How does an antibody grip a surface where greasy side chains lie among charged and polar ones? This site on a bacterial WYL domain-containing protein asks a binder to cover a hydrophobic patch between a helix and a loop while finding partners for the polar groups around it.

Here is the target: MYRNKFIQAIHDLRKVKLSFFSKEDGRVVERTCAPMDFGPSRRAKNKADRYHLWDYDSDTKQHVLSLLPGQVQNIEVLESSFKPSEFVTWATDWVVPRNWGTYS

And here is our starting antibody Fv: VH: QVQLQESGAGLVKPSETLSLTCGVAGGSKSYSFWSWIRQPPGKGLEWIGEISNGGRTNYNPSLKSRVTISVDTSKSQFSLKLSSVTAADTAVYYCARLVFSKSLTTIQSYWGQGTLVTVSS VL: DIQMTQSPSILSASVGDRVTITCRASQSVGTNLAWYQQKPGKAPTLVIYDASKLASGVPSRFSGTESGTEFTLTISSLQPDDFATYYCQQQSDDSQTFGQGTKLEIK

In silico complex, binder last:
């Protein structure tokens, strides 16, 4: 589980490199993401926490990834930063409290 | 300064429930994981489980069927219940808090002083 | 489950020595590994987190490295205050596991 550094990257506004096995590509793929939150999906009843990320490398309109820990092969915290304004367009209700200014 | 204090009965009879409370002084609102860890006398550390601010838990699989960890945010307390104890559950029990800093890239870990619980007839 | 194997179990050393303690994971944990120091009768204290990052207030003579599933805690010049038991802990799974410990003793 990459939980601790993922949560710290939320607080530090740092991008992450996400690695997972893509069935479509038949290989491990890497995505540059913003860590958004750590917790359950609002619609799921299971107790498992998920990694919620904004995928900057998505070639579709679907940028939000919500991954169970078992779906994640690696998370690496990057030196590069993000601004929440790059993707937050809704009224937020985060599981993990953070200081993101108007996007808290 | 965050301080943690374990409390509860130091002697528990076999087959009964071990019950401990961790009081938290210096109540930070920082996101944290609250853990219980134990150490039998002269032995190594064993992670029991954890609870988040939101009440979600993870337990050591070898103890999972007997462990309940809960949080009472109104009292700044979290607790451990371990059912059906045997002599093998005799240990020093620690509560701990893993805190995520908003202003620095550091993670901080705070531990209570520990409390011995003996399981004996 | 991920098992953590520490070596050595007991290490005898003198003040000023460079000492190395290792911990091997049964499978990949990435950098999700911590090192703790425990002195007799005291709670453990965090020394290293994220495999190589010093915890707050920890002297720079402590360092951590990783290579695959092998993790190393190094004390570059042992001080009297460093004689203690050291534990690694993997944090990459929903069940966290400690190594069995390494007792660092005065020679």
């Amino acid at each position: 589980m990459y939980r601790n550094k993922f949560i710290q990257a939320i607080h530090d506004l740092r991008k992450v490199k996400l690695s997972f096995f893509s069935k479509e590509d038949g290989r491990v793929v890497e995505r540059t993401c913003a860590p958004m939150d750590f917790g359950p999906s609002r619609r799921a009843k299971n107790k498992a926490d998920r990694y919620h990320l904004w995928d900057y490398d998505s070639d579709t309109k679907q940028h939000v990834l919500s991954l169970l820990p078992g779906q994640v092969q690696n998370i690496e915290v990057l030196e590069s930063s993000f601004k929440p304004s790059e993707f937050v367009t809704w009224a937020t209700d985060w599981v993990v409290p953070r200081n993101w200014g108007t996007y808290s | 300064q965050v301080q943690l204090q374990e409390s509860g009965a130091g002697l528990v009879k076999p087959s009964e429930t071990l019950s401990l409370t961790c009081g938290v002084a210096g109540g930070s609102k920082s996101y944290s994981f609250w853990s219980w860890i134990r150490q039998p006398p002269g032995k190594g550390l064993e992670w029991i489980g954890e609870i988040s601010n939101g009440g979600r838990t993870n337990y050591n699989p070898s103890l999972k069927s007997r462990v309940t960890i809960s949080v009472d945010t109104s009292k700044s307390q979290f607790s451990l219940k371990l059912s059906s104890v045997t002599a093998a559950d005799t240990a020093v029990y620690y509560c701990a808090r893993l805190v995520f800093s908003k202003s620095l890239t550091t993670i901080q870990s705070y531990w209570g002083q520990g409390t011995l619980v003996t399981v004996s007839s | 489950d991920i098992q953590m194997t520490q070596s050595p179990s007991i290490l005898s050393a003198s003040v000023g020595d460079r000492v190395t303690i290792t911990c091997r994971a049964s499978q990949s944990v990435g950098t999700n590994l911590a090192w703790y120091q425990q002195k007799p009768g005291k709670a453990p204290t965090l020394v290293i987190y994220d495999a190589s990052k010093l915890a707050s207030g920890v002297p720079s003579r402590f360092s951590g490295t990783e290579s695959g599933t092998e993790f190393t805690l190094t004390i570059s010049s042992l001080q009297p205050d460093d004689f203690a038991t050291y534990y690694c802990q993997q944090q990459s799974d929903d069940s966290q596991t400690f190594g069995q410990g390494t007792k660092l003793e005065i020679k």

All structures and binding outcomes here are computational predictions, and none has been measured. Numbering runs sequentially along each chain. Binder residues carry VH or VL, and unprefixed residues belong to the target.

At the outset, VH Y31, VH F33 and VH F100 gather around the target's I7. Salt bridges join VH E50 to R3, VH R56 to D49 and VL D50 to K5. We compare each mutant with the baseline, meaning the best design so far.

## VH T105S

Would you call VH T105S beneficial, detrimental or neutral? Neutral, by prediction. In CDR-H3, threonine only grazes the target's D12, and serine, a methyl group smaller, grazes Q8 and D12. VH L104 loses its backbone hydrogen bond to Q8 at no evident cost. We keep threonine.

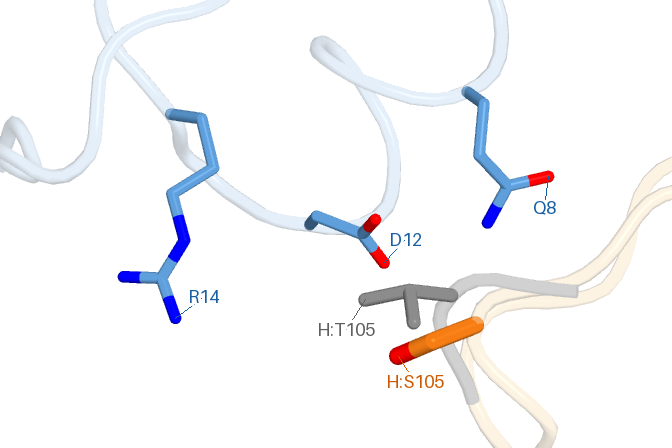
VH T105S, with the old side chain in gray, the new one in orange, and target Q8, D12 and R14 in blue. Throughout, dashed lines are the polar contacts of just the one model drawn; only those that persist from model to model count as bonds in the text.

## VH Y31V

Does VH Y31V compromise recognition of the target? Yes, predicted recognition suffers badly. This CDR-H1 tyrosine lies against the target's I7, V96 and P97, whereas the valine mutant cannot be placed reliably. Valine is hydrophobic, but probably too short to span helix and loop. Tyrosine stays.

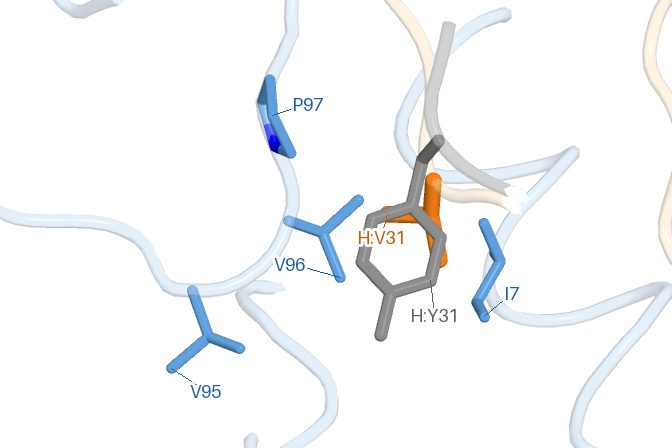
VH Y31V laid onto the baseline's pose, beside target I7, V95, V96 and P97.

## VL Q91Y

Is the VL Q91Y mutant going to bind the target worse? Yes, far worse in the model. The CDR-L3 glutamine merely brushes the target's M1 and N4, yet tyrosine leaves no trustworthy complex. Such light contacts do not explain the loss, though the ring may lack room. We retain glutamine.

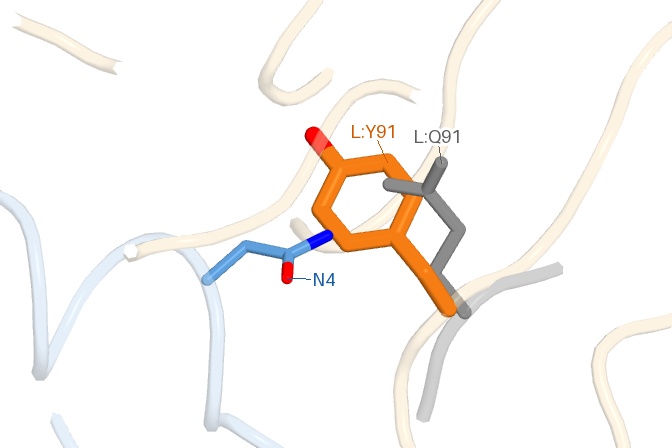
VL Q91Y laid onto the baseline's pose, beside target N4.

## VH K102P

Is VH K102P helpful, harmful or neutral? Helpful, the prediction says. Lysine in CDR-H3 rests against the target's H11, while proline also reaches R98 and N99. The VH F100 backbone gains a hydrogen bond to H11 as that of VH S101 loses one to Q8. Broader packing, perhaps with a stiffer loop, could explain the gain. This mutant becomes the baseline.

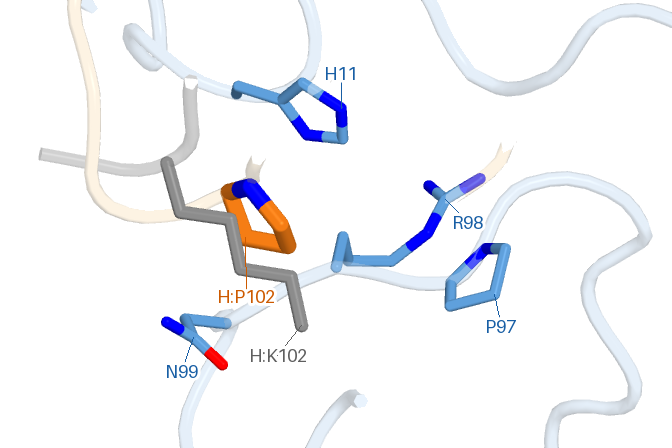
VH K102P with target H11, P97, R98 and N99.

## VH T105S with VH P102

With proline nearby, does VH T105S compromise recognition? No, computed recognition is essentially unaffected. Threonine skims the target's Q8 and D12, while serine makes a backbone hydrogen bond to Q8, and VH I107 settles against N4. However, backbone bonds from VH F100 to H11 and VH L104 to Q8 disappear. The changes seem to cancel, and the baseline stands.

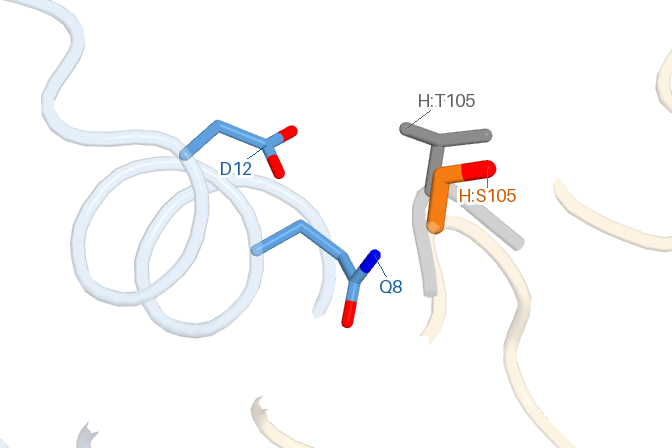
VH T105S with target Q8 and D12.

## VH R56D

Will VH R56D bind the target worse? No, it is predicted to bind better. The CDR-H2 arginine forms a salt bridge with the target's D49, so aspartate puts like charges close together. But it also packs against A48 and D49 and hydrogen-bonds to the D49 backbone. Meanwhile VH S52 gains a hydrogen bond to D49, VH I107 meets N4, and VL D93 meets P69.

The shorter side chain plausibly allows a closer fit that outweighs the repulsion, something charge alone would not suggest. We carry it forward.

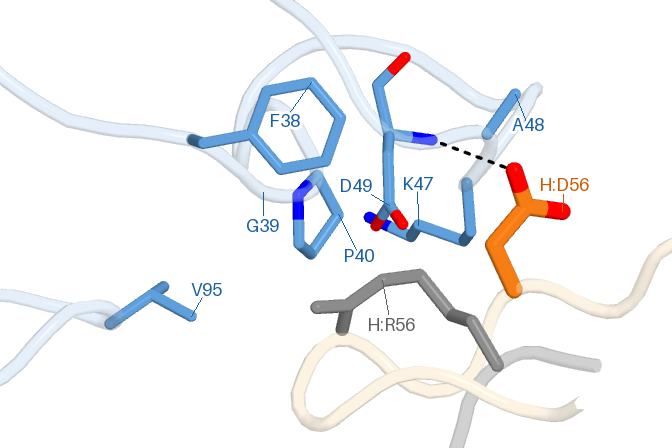
VH R56D with target residues including P40, K47, A48 and D49.

## VL D94Y

Which word fits VL D94Y: beneficial, detrimental or neutral? Detrimental, with a large predicted loss. This CDR-L3 aspartate has no lasting contact with the target, yet the tyrosine mutant finds no dependable binding position. The contacts offer no explanation, though altered loop shape or crowding is possible. Aspartate remains.

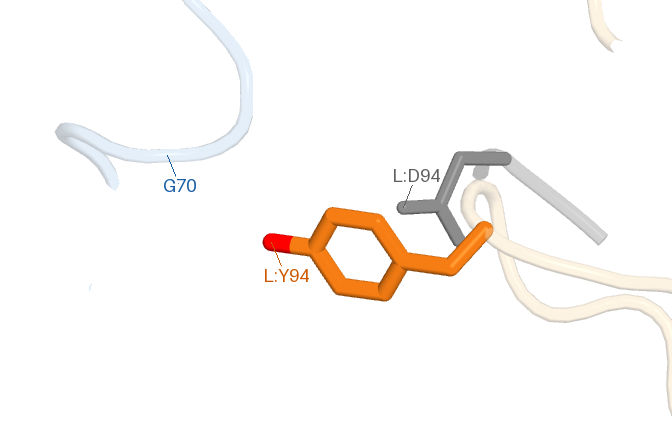
VL D94Y laid onto the baseline's pose, beside target G70.

## VH D56R+P102Y+T105S

Does VH D56R+P102Y+T105S compromise recognition? No, modelled recognition is about the same. Arginine restores the salt bridge to the target's D49 but gives up A48 and the backbone bond. Tyrosine adds N99 to proline's current contacts with H11, P97 and R98. Serine trades a faint touch on Q8 for a hydrogen bond to D12, and VH F33 loses I7.

Since arginine was the poorer residue before, the other substitutions may together be offsetting its return. The baseline is unchanged.

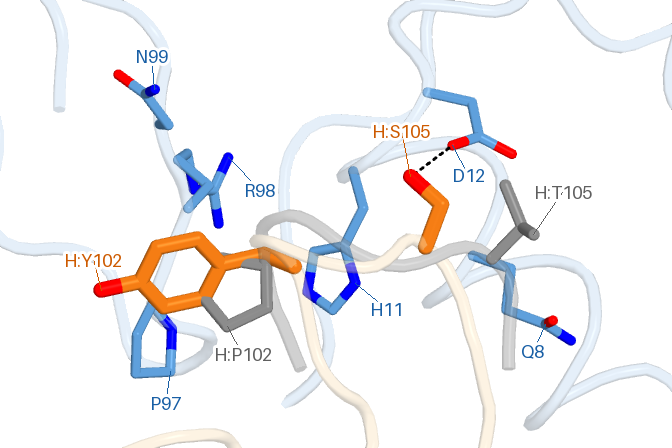
VH P102Y+T105S with target Q8, H11, D12, P97, R98 and N99.

## VH Y31L

Is VH Y31L going to bind worse? Yes, it is expected to bind far worse. Tyrosine now covers the target's I7, F38, V95 and V96, and with leucine no credible complex emerges. Both valine and leucine have fallen short, suggesting that this patch needs the reach and flat face of a ring. We keep tyrosine.

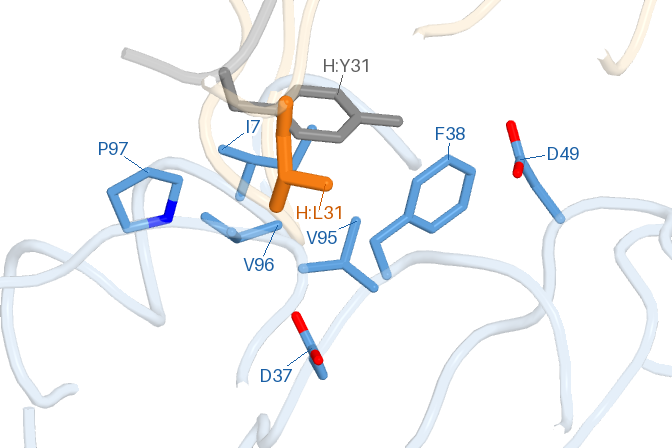
VH Y31L laid onto the baseline's pose, with target residues including I7, F38, V95 and V96.

## VH T105S with VH D56 and VH P102

On the present baseline, is VH T105S beneficial, detrimental or neutral? Beneficial, as computed. Threonine hardly reaches the target's Q8, whereas serine hydrogen-bonds to D12. VL D50 also gains a hydrogen bond to Q8, although VH Y31 loses F38 and VH P102 loses R98.

The same substitution was neutral twice on its own. Perhaps VH D56 shifts the fit enough for the hydroxyl to find a partner. Serine joins the baseline.

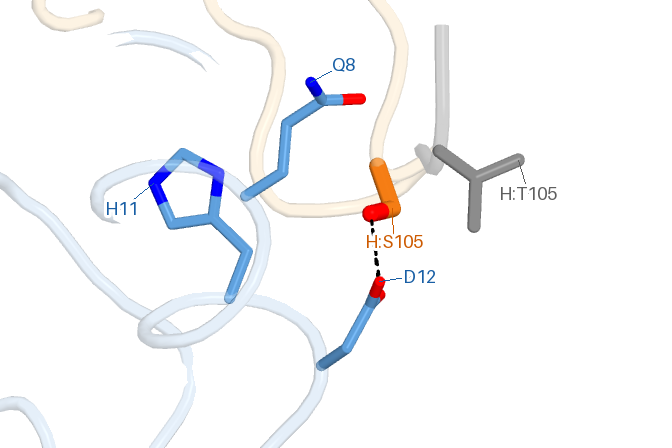
VH T105S with target Q8, H11 and D12.

## VL S92N

Does VL S92N impair recognition? No, predicted recognition holds steady. Both serine and asparagine at this CDR-L3 position lean on the target's M1, and the amide adds no new bond. Serine stays in the baseline.

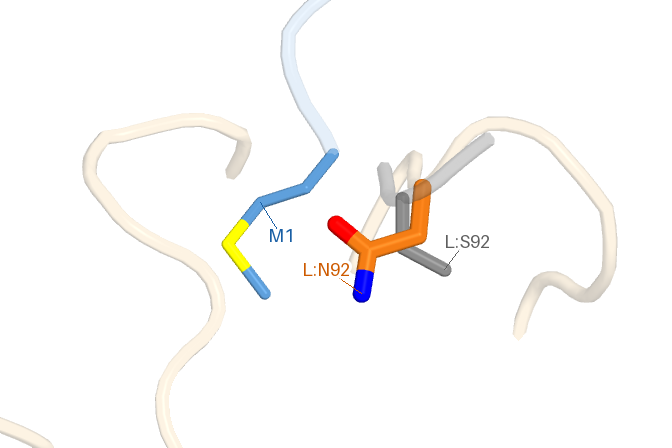
VL S92N with target M1.

## VH D56G

Should we expect VH D56G to bind worse? Yes, the model has it binding worse. Aspartate packs against the target's A48 and D49 and bonds to the D49 backbone, while glycine only brushes K47 and D49. Removing the charge repulsion apparently cannot repay the lost contacts, so we keep aspartate.

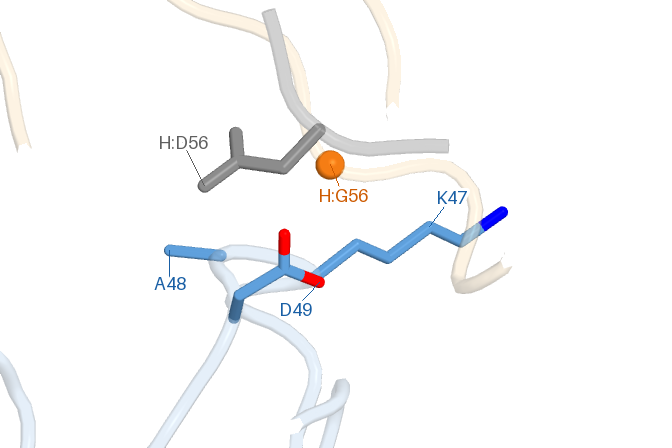
VH D56G with target K47, A48 and D49.

## VH F33E

Does VH F33E help, hurt or make no difference? It hurts predicted binding severely. The CDR-H1 phenylalanine sits against the target's R3, I7 and F38, and the glutamate mutant has no reliable placement. An acid might seem a good partner for R3, but burying it beside I7 and F38 is probably costly. Phenylalanine stays.

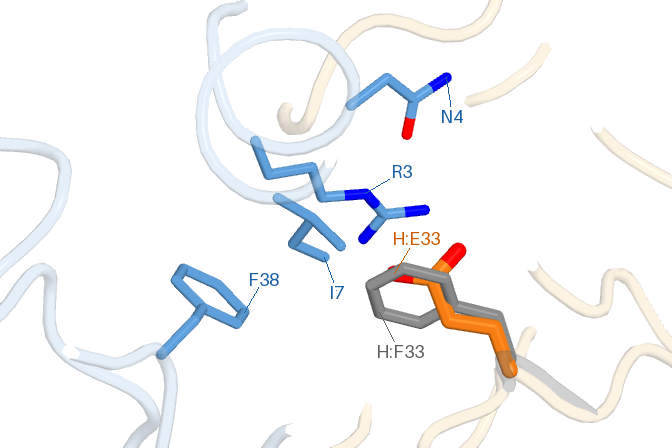
VH F33E laid onto the baseline's pose, beside target R3, N4, I7 and F38.

## VL Q91Y on the current baseline

Does VL Q91Y compromise recognition in this setting? Yes, computed recognition again falls sharply. Glutamine now hydrogen-bonds to the target's N4, and tyrosine once more yields no convincing complex. The same result in two backgrounds suggests that this spot suits a slim polar side chain. Glutamine remains.

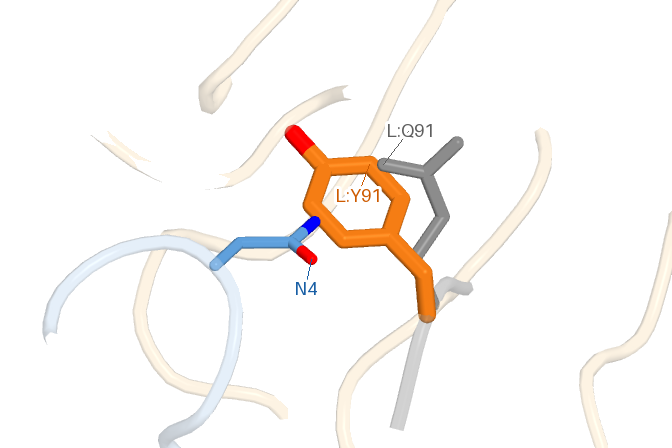
VL Q91Y laid onto the baseline's pose, next to target N4.

## VH F33W+D56V+F100T

Will VH F33W+D56V+F100T bind worse? Yes, far worse by prediction, and its position on the target is uncertain. Tryptophan enlarges the ring that fits against the target's R3, I7 and F38. Valine's side chain cannot make aspartate's bond to the D49 backbone, and threonine removes the CDR-H3 ring covering N4 and I7. Any of these could hurt, and we cannot single one out. None is kept.

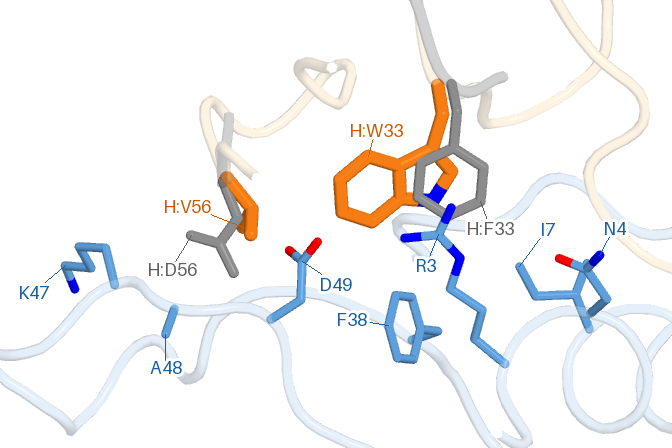
VH F33W+D56V laid onto the baseline's pose, with target residues including R3, I7, F38, A48 and D49.

## VH P102Y + VL N32D+S92N

Is VH P102Y + VL N32D+S92N beneficial, detrimental or neutral? Beneficial, in the model. Proline by now packs only against the target's H11, while tyrosine covers H11, P97, R98 and N99. In CDR-L1, VL N32 bonds to the M1 backbone, whereas VL D32 bonds to the Y2 backbone and rests against M1 and N4. VL N92 keeps serine's packing against M1 and adds a hydrogen bond to its backbone. VH Y31 also regains F38.

A broad ring on one side and better polar pairing on the other may both contribute. VL S92N alone was neutral, and the other two are not tested alone, so the credit belongs to the set. All three enter the baseline.

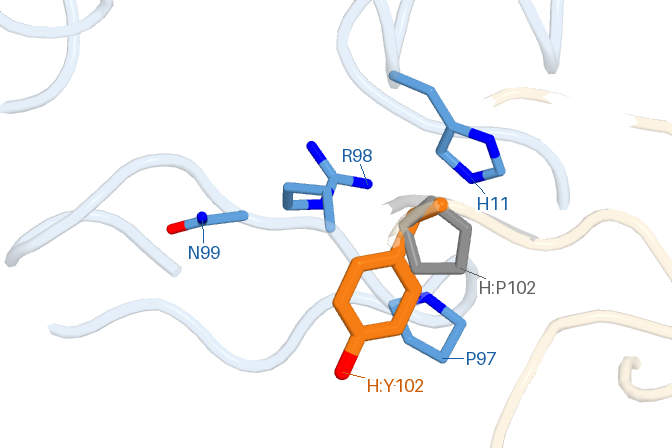
VH P102Y with target H11, P97, R98 and N99.

## VH G54S

Does VH G54S compromise recognition? No, predicted recognition is much the same. Glycine in CDR-H2 skims the target's P40, D49 and V95. Serine packs against P40 and hydrogen-bonds to D49, and VL D93 gains contact with M1. These additions bring no clear benefit, perhaps because the new bond just replaces one to water. We keep glycine.

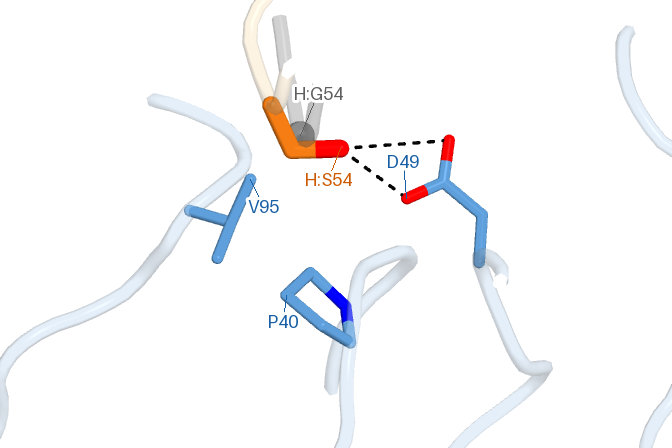
VH G54S with target P40, D49 and V95.

## VH S103T

Is VH S103T going to bind worse? No, about equally, as modelled. Neither serine nor threonine at this CDR-H3 position holds a steady contact with the target, so the added methyl presumably has little to act on. The baseline stands.

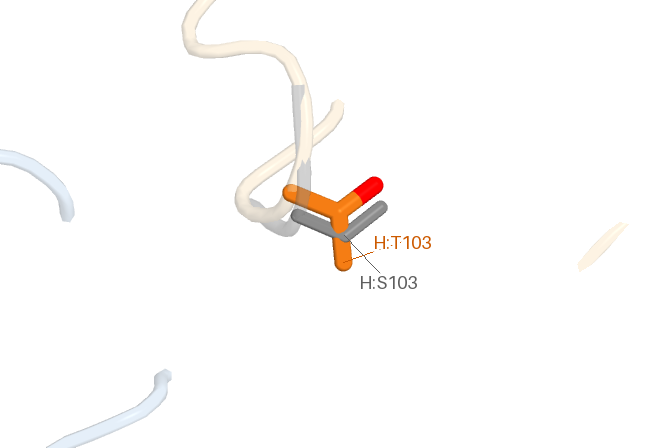
VH S103T, with no target residue close enough to be drawn.

## What this target wants

The best design carries VH R56D+K102Y+T105S and VL N32D+S92N. It has a confidently modelled interface and is predicted to bind far better than the starting antibody.

Here is its sequence: VH: QVQLQESGAGLVKPSETLSLTCGVAGGSKSYSFWSWIRQPPGKGLEWIGEISNGGDTNYNPSLKSRVTISVDTSKSQFSLKLSSVTAADTAVYYCARLVFSYSLSTIQSYWGQGTLVTVSS VL: DIQMTQSPSILSASVGDRVTITCRASQSVGTDLAWYQQKPGKAPTLVIYDASKLASGVPSRFSGTESGTEFTLTISSLQPDDFATYYCQQQNDDSQTFGQGTKLEIK

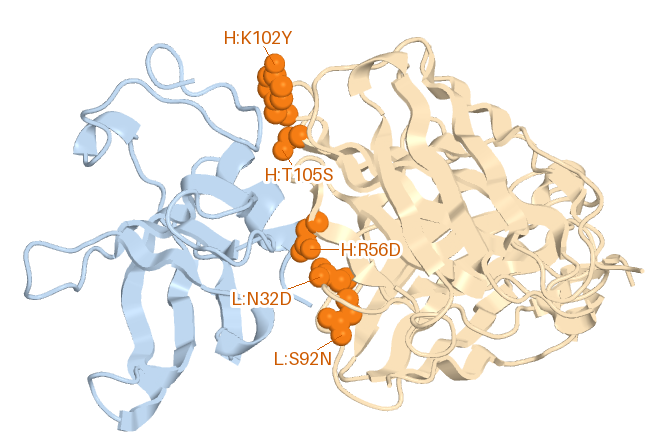
The whole final complex, with the target pale blue, the binder pale orange and the side chains that differ from the start as orange spheres.

The predictions favor an aromatic core around the target's I7, with VH Y31 extending to F38, V95 and V96, VH F33 to R3 and F38, and VH F100 to N4. At VH 102 they favor a residue that can reach from H11 to the neighboring loop, as proline can and as tyrosine does in the best combination.

Around that core, they favor mostly compact polar side chains. VH D56 and VH S52 bond to the target's D49, VH S105 to D12, VL Q91 to N4 and VL D50 to Q8, while VH E50 pairs with R3. VL D32, VL N92 and VL D93 hold the backbone at the target's amino terminus.

They disfavor valine or leucine at VH 31, glutamate at VH 33, glycine at VH 56, and tyrosine at VL 91 or VL 94. They also caution against choosing a residue by charge alone, or dismissing a small polar substitution after trying it in only one background.